Q: What is the target, and where is the site?

A: It is an Rrf2 family transcriptional regulator from Anaerolineae, possibly just one domain. The site spans helices, strands and loops, mixing charged and hydrophobic residues.

Q: The target sequence is: MNEAVHNYIRTKKIDSFQKLRLLLFLHRHPHMRVSSQELAHRLHLGDTLLIETILADLRQSGLVTQMGNNYQLPDEPELKLYLQQLASAFEHPVTRQELLKQVKPTRVPAPL

The starting antibody Fv is: VH: EVQLVESGGGLVQPGGSLRLSCAASGLNLSDEATRWVRQAPGKGLEWVSLIALFDVTFYADSVKGRFIISRHNSKNILYLQMNSLRAEDTAVYFCARRDPQNNKKVWGQGTAVTVSA VL: DIQLTQSPSFLSASVGDRVTITCRASQGIEMDLAWYQQKPGRAPKLLIYAADNLQSGVPSRFSGSGSGTVFTLTISSLQPEDFATYYCQQTYTIPVTFGQGTKLEIK

Predicted starting complex, target first:
Amino acid sequence: MNEAVHNYIRTKKIDSFQKLRLLLFLHRHPHMRVSSQELAHRLHLGDTLLIETILADLRQSGLVTQMGNNYQLPDEPELKLYLQQLASAFEHPVTRQELLKQVKPTRVPAPL
Amino acid sequence: EVQLVESGGGLVQPGGSLRLSCAASGLNLSDEATRWVRQAPGKGLEWVSLIALFDVTFYADSVKGRFIISRHNSKNILYLQMNSLRAEDTAVYFCARRDPQNNKKVWGQGTAVTVSA
Amino acid sequence: DIQLTQSPSFLSASVGDRVTITCRASQGIEMDLAWYQQKPGRAPKLLIYAADNLQSGVPSRFSGSGSGTVFTLTISSLQPEDFATYYCQQTYTIPVTFGQGTKLEIK
């Protein structure tokens, strides 16, 4: 997994497996306009509040846009390049493990 | 308030060089891609160059090898170094990017470049 | 590179008219098309992104449609402030490209 992918994950705060899963799902359906309820269903998650929290974080990082109650990927060609690199890293066993290590959330409160 | 302000345009002879600047306020240029777009007098818009995260750069074929896009993160300034200028490079040059908070496009006012003997 | 051809290049219309501008791509670009408005001496203003999404703050008389290779911008009831040049832009691949423009003037 190249350094640009690592830096992108850190800079855009892709810091959980569920954020990564949601981004890769939208990347596979690049023009899909989908509610948080539909995303919860498609990702097999029973918690709409979790999905809404993830979407709020991704919107703040500029990785999704919202129109009404629907979400989609931004219409930016350079975003496609980075998302394709993330998808490729996820498909290979070695780079997948590196990717999953990096996207795990910090589990304990940070030192003061 | 988000603002982009171009400067550095002027009159230059063919074969000469010029460096354009785009100063940003209310946005951090290092966190999103930023681009140059130009418009020749009486003509349409032409995409020129883009600098993405981590200084990955892209150029239109018409300027490749002659123009260099760069950015200075601490000054929050985007540059376009234009070398070996030609008459067809005569245009108003705009910098532009997305505001990721609201997905709106932010454009500067443009700076005029004239390449003439 | 993906070429965009707008039609018509020039359009004369009256306040209150319905106008339609077409953008045709040289290859499929899915829905990765934007529409911009530009007035003389001003920077372009984004109207529509992703073929049919109205940018916030843009009047609802503007609408976009299309996918693949053919796209349209429609103004349902032309207002005096709508006389401008309109550009389509593809965002499917780099290099990004623009259509040649459509100048909309008062009849």

How should I read the results?

A: Every structure is predicted and every binding outcome is inferred from those structures, with nothing measured. HC and LC mark the antibody's heavy and light chains; other residues are the target's. Numbering is sequential along each chain. Each mutant is made from, and compared with, the best design so far.

Q: What happens with tyrosine in place of HC Phe58 and isoleucine in place of HC Lys105?

A: Computed binding goes down sharply. HC Phe58 rested against Leu81, and HC Lys105 formed a salt bridge with Glu76. Losing that charge may hurt, but the mutant has no reliable pose to inspect.

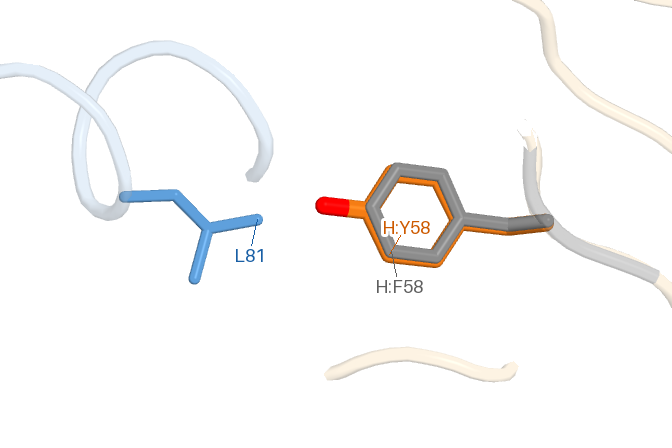
Tyrosine (orange) in place of HC Phe58 (gray), overlaid on the earlier pose beside target Leu81 (blue). The close-ups each come from a single predicted structure, whose polar contacts are dashed; only those that persist from model to model count as bonds in the text.

Q: And tryptophan in place of HC Asp31, with lysine in place of HC Arg35?

A: Predicted affinity is about unchanged. These CDR-H1 substitutions trade a backbone hydrogen bond to Lys12 and salt bridges to Glu76 and Glu78 for glancing contacts, so the contacts don't explain the tie. Neither is kept.

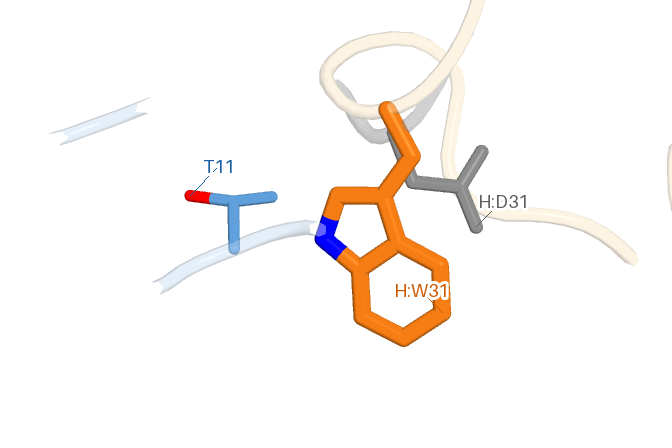
Tryptophan in place of HC Asp31, near target Thr11.

Q: What about proline in place of HC Leu53 and glycine in place of LC Asp32?

A: This mutant outperforms in silico, and both substitutions carry forward. Proline gives up packing against Tyr8 and Tyr82 but retains the backbone hydrogen bond to Tyr82. Glycine loses a salt bridge to Lys80 but removes a negative charge beside Asp75, a relief that may outweigh the losses.

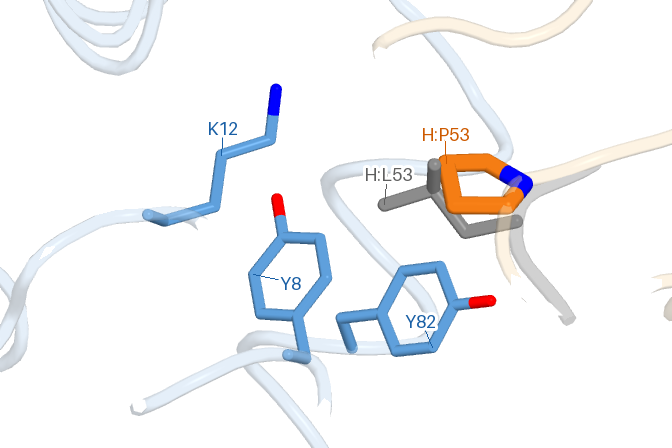
Proline in place of HC Leu53, with target Tyr8, Lys12 and Tyr82.

Q: Arginine in place of HC Glu32, plus methionine in place of LC Tyr92?

A: The predicted effect is strongly negative, and the antibody's placement becomes uncertain. LC Tyr92 only grazed Pro77 and Lys80, whereas HC Glu32 paired with Lys12, making charge reversal the likelier cause.

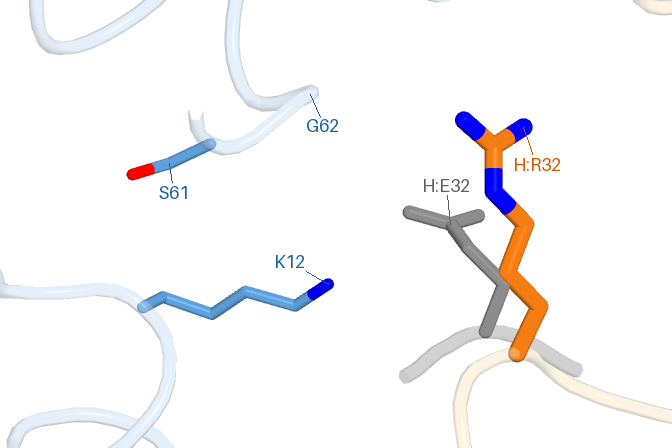
Arginine in place of HC Glu32, with target Lys12, Ser61 and Gly62.

Q: How about isoleucine in place of both HC Gln101 and HC Asn103, with asparagine in place of LC Asp52?

A: It is far inferior by the score, with no dependable pose. In CDR-H3, the glutamine brushed Arg59 and Gln60, and the asparagine lay against Thr65. Hydrophobic replacements may suit these polar neighbors poorly, and neutralizing LC Asp52 removes Arg33's salt-bridge partner.

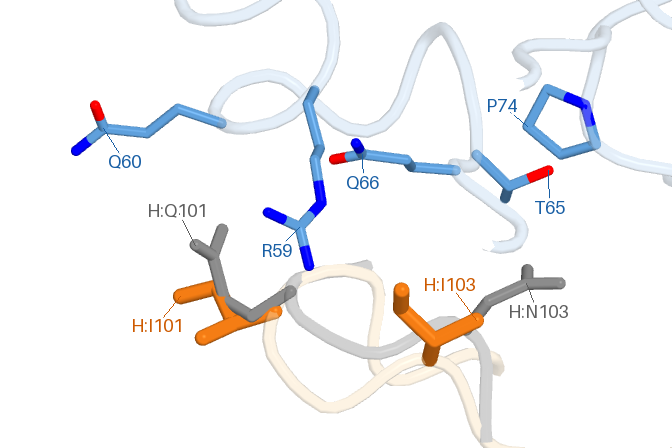
Isoleucine in place of HC Gln101 and HC Asn103, with target Arg59, Gln60 and Thr65.

Q: Glutamate in place of LC Asp52 and phenylalanine in place of LC Thr93?

A: Predicted affinity decreases steeply. The longer acid may fit Arg33 poorly, or phenylalanine may crowd Pro77, which threonine only skimmed. The modelled complex is too uncertain to tell.

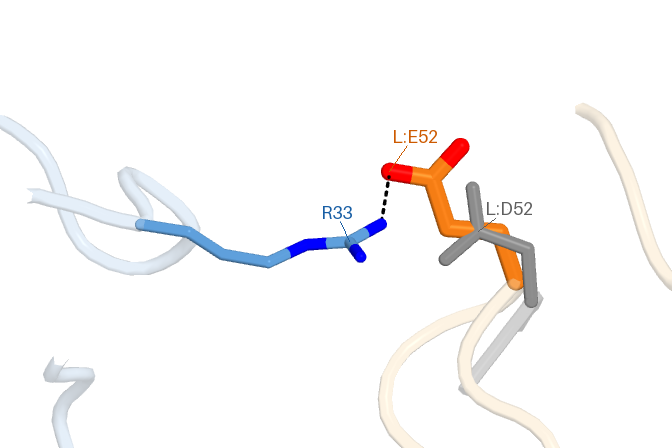
Glutamate in place of LC Asp52, near target Arg33.

Q: What comes of tyrosine in place of HC Glu32 and valine in place of LC Ile94?

A: The pair underperforms badly in silico and yields no trustworthy pose. Tyrosine cannot reproduce the salt bridge to Lys12, and valine has less bulk to lay against Pro77 and Glu78; either could matter.

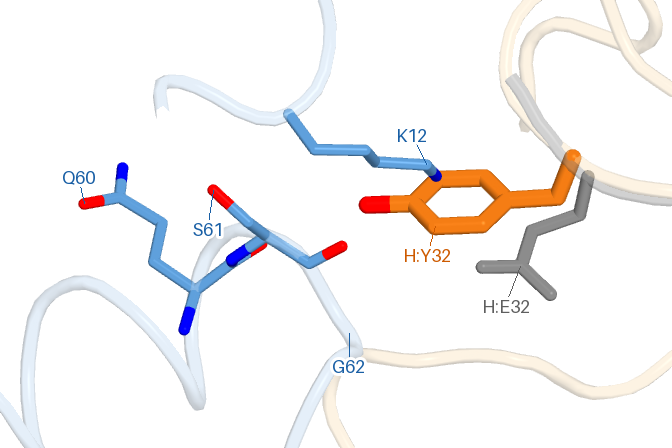
Tyrosine in place of HC Glu32, with target Lys12, Gln60 and Ser61.

Q: Proline in place of HC Phe54, isoleucine in place of HC Pro100 and arginine in place of HC Lys105?

A: Computed binding goes up greatly, and all three are kept. Isoleucine packs against Gly62, which the old proline scarcely reached. Arginine preserves the Glu76 salt bridge, and the new proline retains contact with Asn7 but not Thr11. HC Leu50 and HC Ala52 also settle against Glu78. Closer packing may explain the gain, though no substitution can be credited alone.

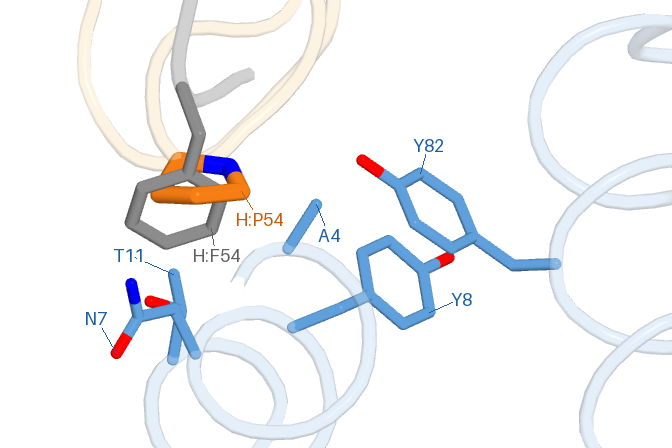
Proline in place of HC Phe54, with target Ala4, Asn7 and Thr11.

Q: And aspartate in place of HC Glu32, with serine in place of LC Gly32?

A: Predicted affinity increases, making this the best design so far. The shorter acid still pairs with Lys12 and is no longer close to Glu76, though Glu78 remains nearby. Serine adds a hydrogen bond to Asp75. Both plausibly suit this acidic stretch better.

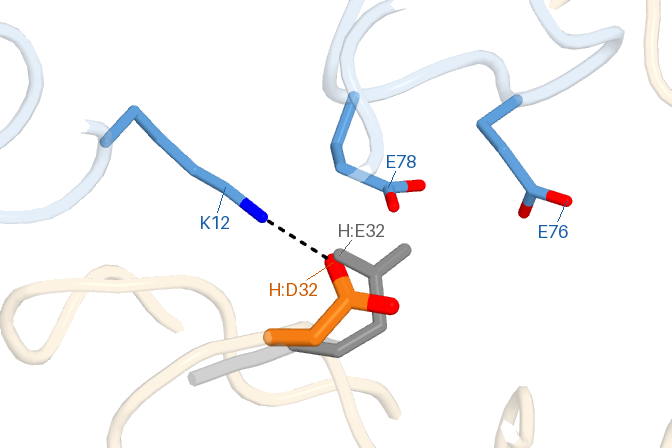
Aspartate in place of HC Glu32, with target Lys12, Glu76 and Glu78.

Q: Tyrosine in place of HC Asp31 and tryptophan in place of HC Asn103?

A: The predicted effect is neutral, so neither is adopted. The hydrogen bond to Lys12 survives, as a backbone interaction can. Tryptophan leans on Arg59, where asparagine only grazed Thr65 and Gln66, but HC Gln101 loses its bond to Gln60, perhaps cancelling any gain.

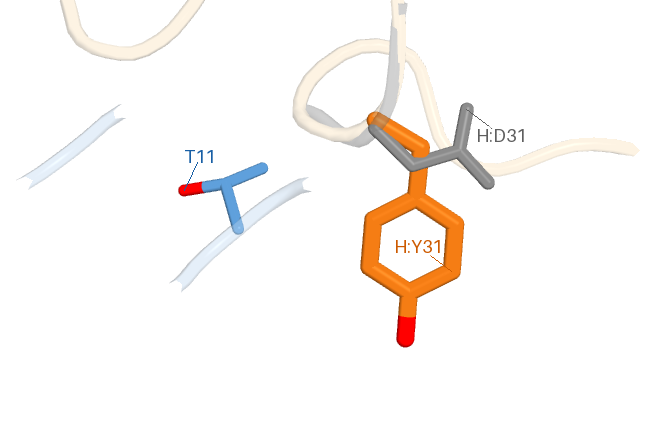
Tyrosine in place of HC Asp31, near target Thr11.

Q: What about serine in place of HC Arg98 and threonine in place of HC Ile100?

A: Computed binding goes down a long way. Arginine formed a salt bridge with Glu76, bonded to the Gly62 backbone and lay against Pro74; serine offers only a hydrogen bond to Glu76. Threonine sits against Pro74 and Glu76 instead of Ser61 and Gly62. New LC contacts apparently cannot compensate.

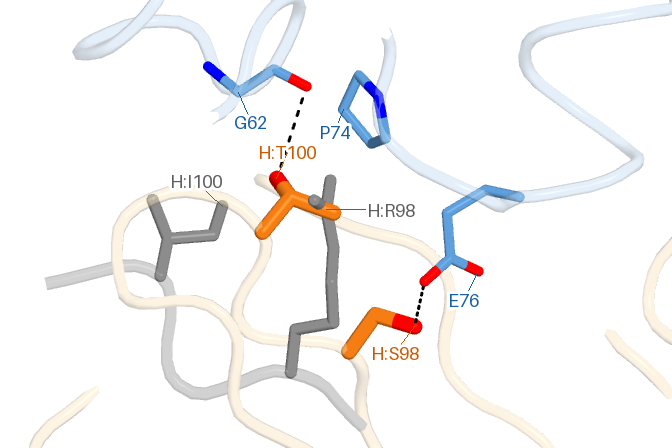
Serine in place of HC Arg98 and threonine in place of HC Ile100, with the old binder overlaid on the new pose beside target Gly62, Pro74 and Glu76.

Q: Histidine in place of HC Val56, with tyrosine in place of both HC Arg98 and LC Asn53?

A: By the score, this is far inferior. Histidine gains a hydrogen bond to Tyr82, but HC Tyr98 merely brushes Thr65, and LC Tyr53 keeps the Met67 contact while losing hydrogen bonds to Arg33 and Gln72. Losing HC Arg98 is again a plausible cause, though not isolated.

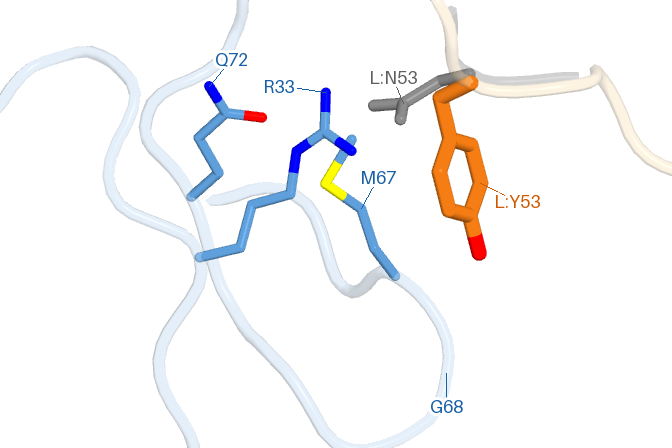
Tyrosine in place of LC Asn53, with target Arg33, Met67 and Gln72.

Q: Serine in place of HC Asp32 and tyrosine in place of LC Ile94?

A: There is a large decrease in predicted affinity. Serine lacks the charge that paired with Lys12, and tyrosine may be too bulky against Pro77. Without a credible pose, both explanations stay tentative.

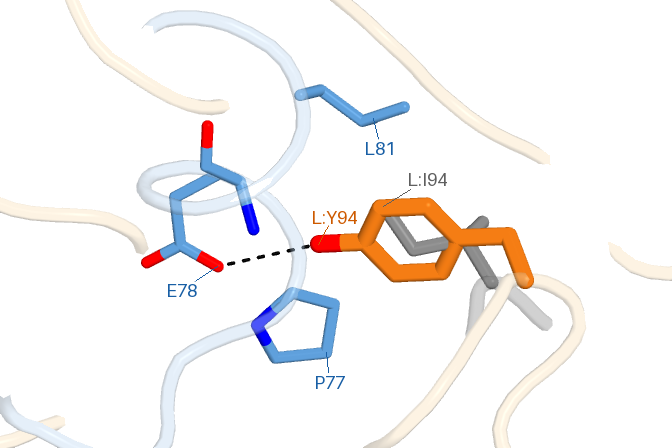
Tyrosine in place of LC Ile94, with target Pro77, Glu78 and Leu81.

Q: How does tyrosine in place of LC Ser32 fare, with asparagine in place of LC Leu54?

A: Computed binding holds level, and neither is retained. Tyrosine exchanges the Asp75 hydrogen bond for packing against His31 and Lys80, while HC contacts with Glu78 loosen, possibly an even trade. Asparagine, like leucine, hardly reaches Met67.

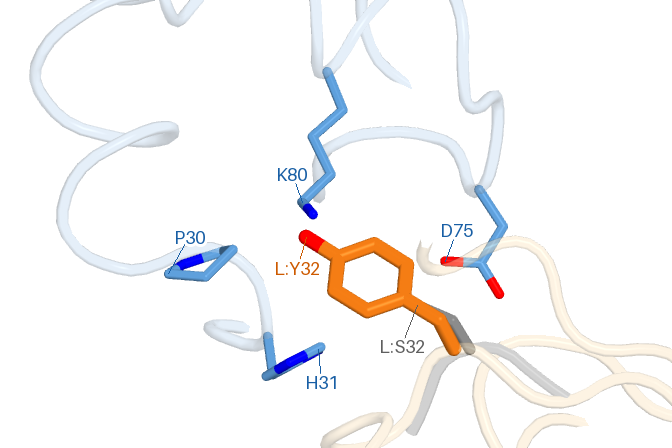
Tyrosine in place of LC Ser32, with target His31, Asp75 and Lys80.

Q: Phenylalanine in place of HC Pro54, plus threonine in place of LC Asn53?

A: This mutant underperforms in silico. The restored phenylalanine meets Asn7 and Thr11 rather than Ala4 and Asn7, and HC Ala52 leaves Glu78. Threonine holds on to Arg33 and Met67 but loses the Gln72 hydrogen bond. Either substitution could be responsible.

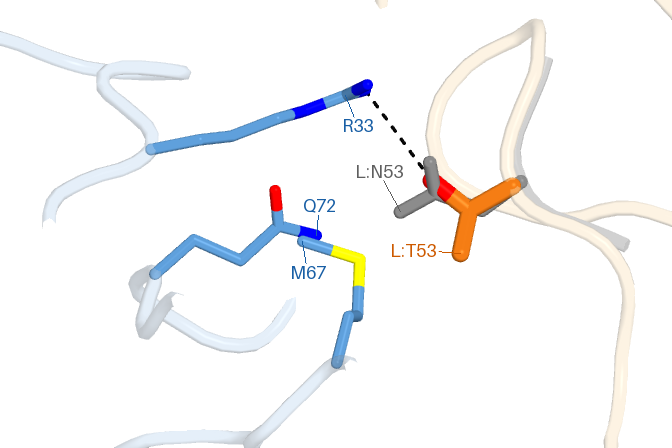
Threonine in place of LC Asn53, with target Arg33, Met67 and Gln72.

Q: Isoleucine in place of HC Ala33 and arginine in place of LC Asp52?

A: The predicted effect is heavily negative. Isoleucine contacts Glu78 as alanine did, though some nearby packing is lost. Arginine breaks the salt bridge to the target's Arg33, probably the greater cost.

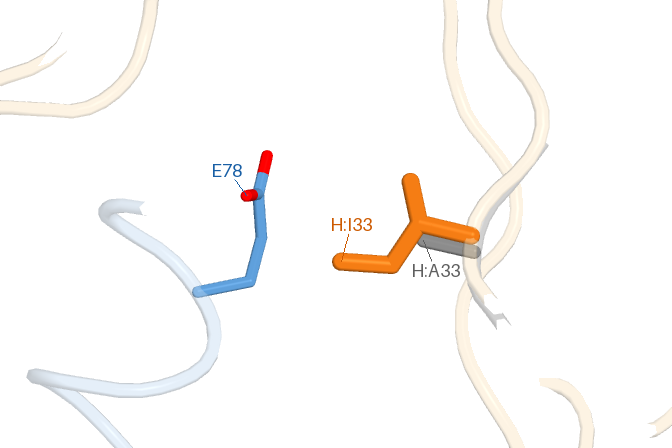
Isoleucine in place of HC Ala33, beside target Glu78.

Q: And arginine in place of LC Ser32, with phenylalanine in place of LC Tyr92?

A: It roughly ties by the score and is set aside. Arginine forms a salt bridge with Asp75 but approaches the positive Lys80, and HC Arg35 loses Glu78, so the effects may cancel. Phenylalanine preserves the backbone bond to Lys80.

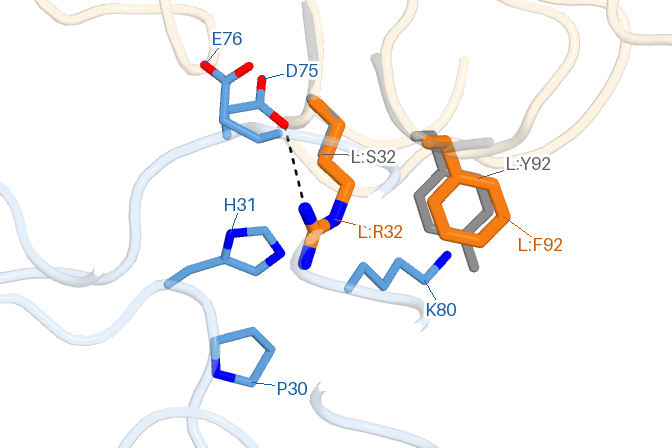
Arginine in place of LC Ser32 and phenylalanine in place of LC Tyr92, with target His31, Asp75 and Lys80.

Q: Which design is best overall?

A: The one carrying HC Asp32, HC Pro53, HC Pro54, HC Ile100, HC Arg105 and LC Ser32. It far outperforms the start in silico, and its interface is confidently predicted.

Its sequence is: VH: EVQLVESGGGLVQPGGSLRLSCAASGLNLSDDATRWVRQAPGKGLEWVSLIAPPDVTFYADSVKGRFIISRHNSKNILYLQMNSLRAEDTAVYFCARRDIQNNKRVWGQGTAVTVSA VL: DIQLTQSPSFLSASVGDRVTITCRASQGIEMSLAWYQQKPGRAPKLLIYAADNLQSGVPSRFSGSGSGTVFTLTISSLQPEDFATYYCQQTYTIPVTFGQGTKLEIK

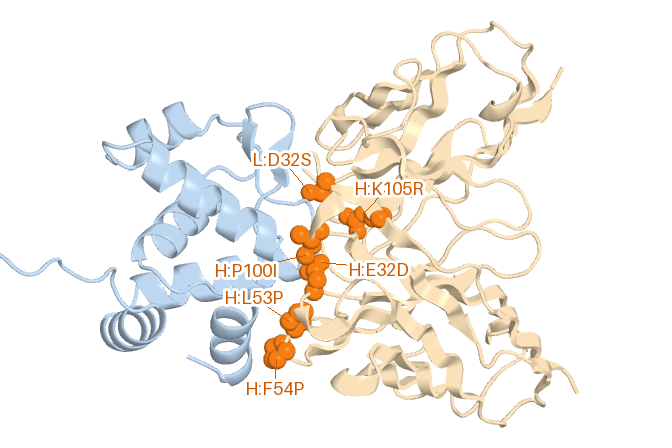
The final complex, with the target pale blue, the antibody pale orange and the changed side chains as orange spheres.

Q: What does this target want from a binder?

A: The predictions favor matched charges, although every mutant combines substitutions, so individual roles are inferred. Glu76 takes positive partners, HC Arg98 and HC Arg105. Lys12 and Arg33 take short acids, HC Asp32 and LC Asp52 respectively.

Around these, the models favor compact HC Pro53 and HC Pro54 against the first helix, aliphatic HC Ile100 and LC Ile94 against Gly62 and Pro77, and polar LC Asn53 bonding to Arg33 and Gln72. Beside Asp75, LC position 32 accepts serine, tyrosine or arginine, while an acid seems less suitable. HC position 31 tolerates large aromatics.

The predictions argue against removing the acid at HC position 32 or replacing HC Arg98, LC Ile94 or LC Asp52. Every mutant doing so has far lower computed binding, even where the replacement is chemically similar.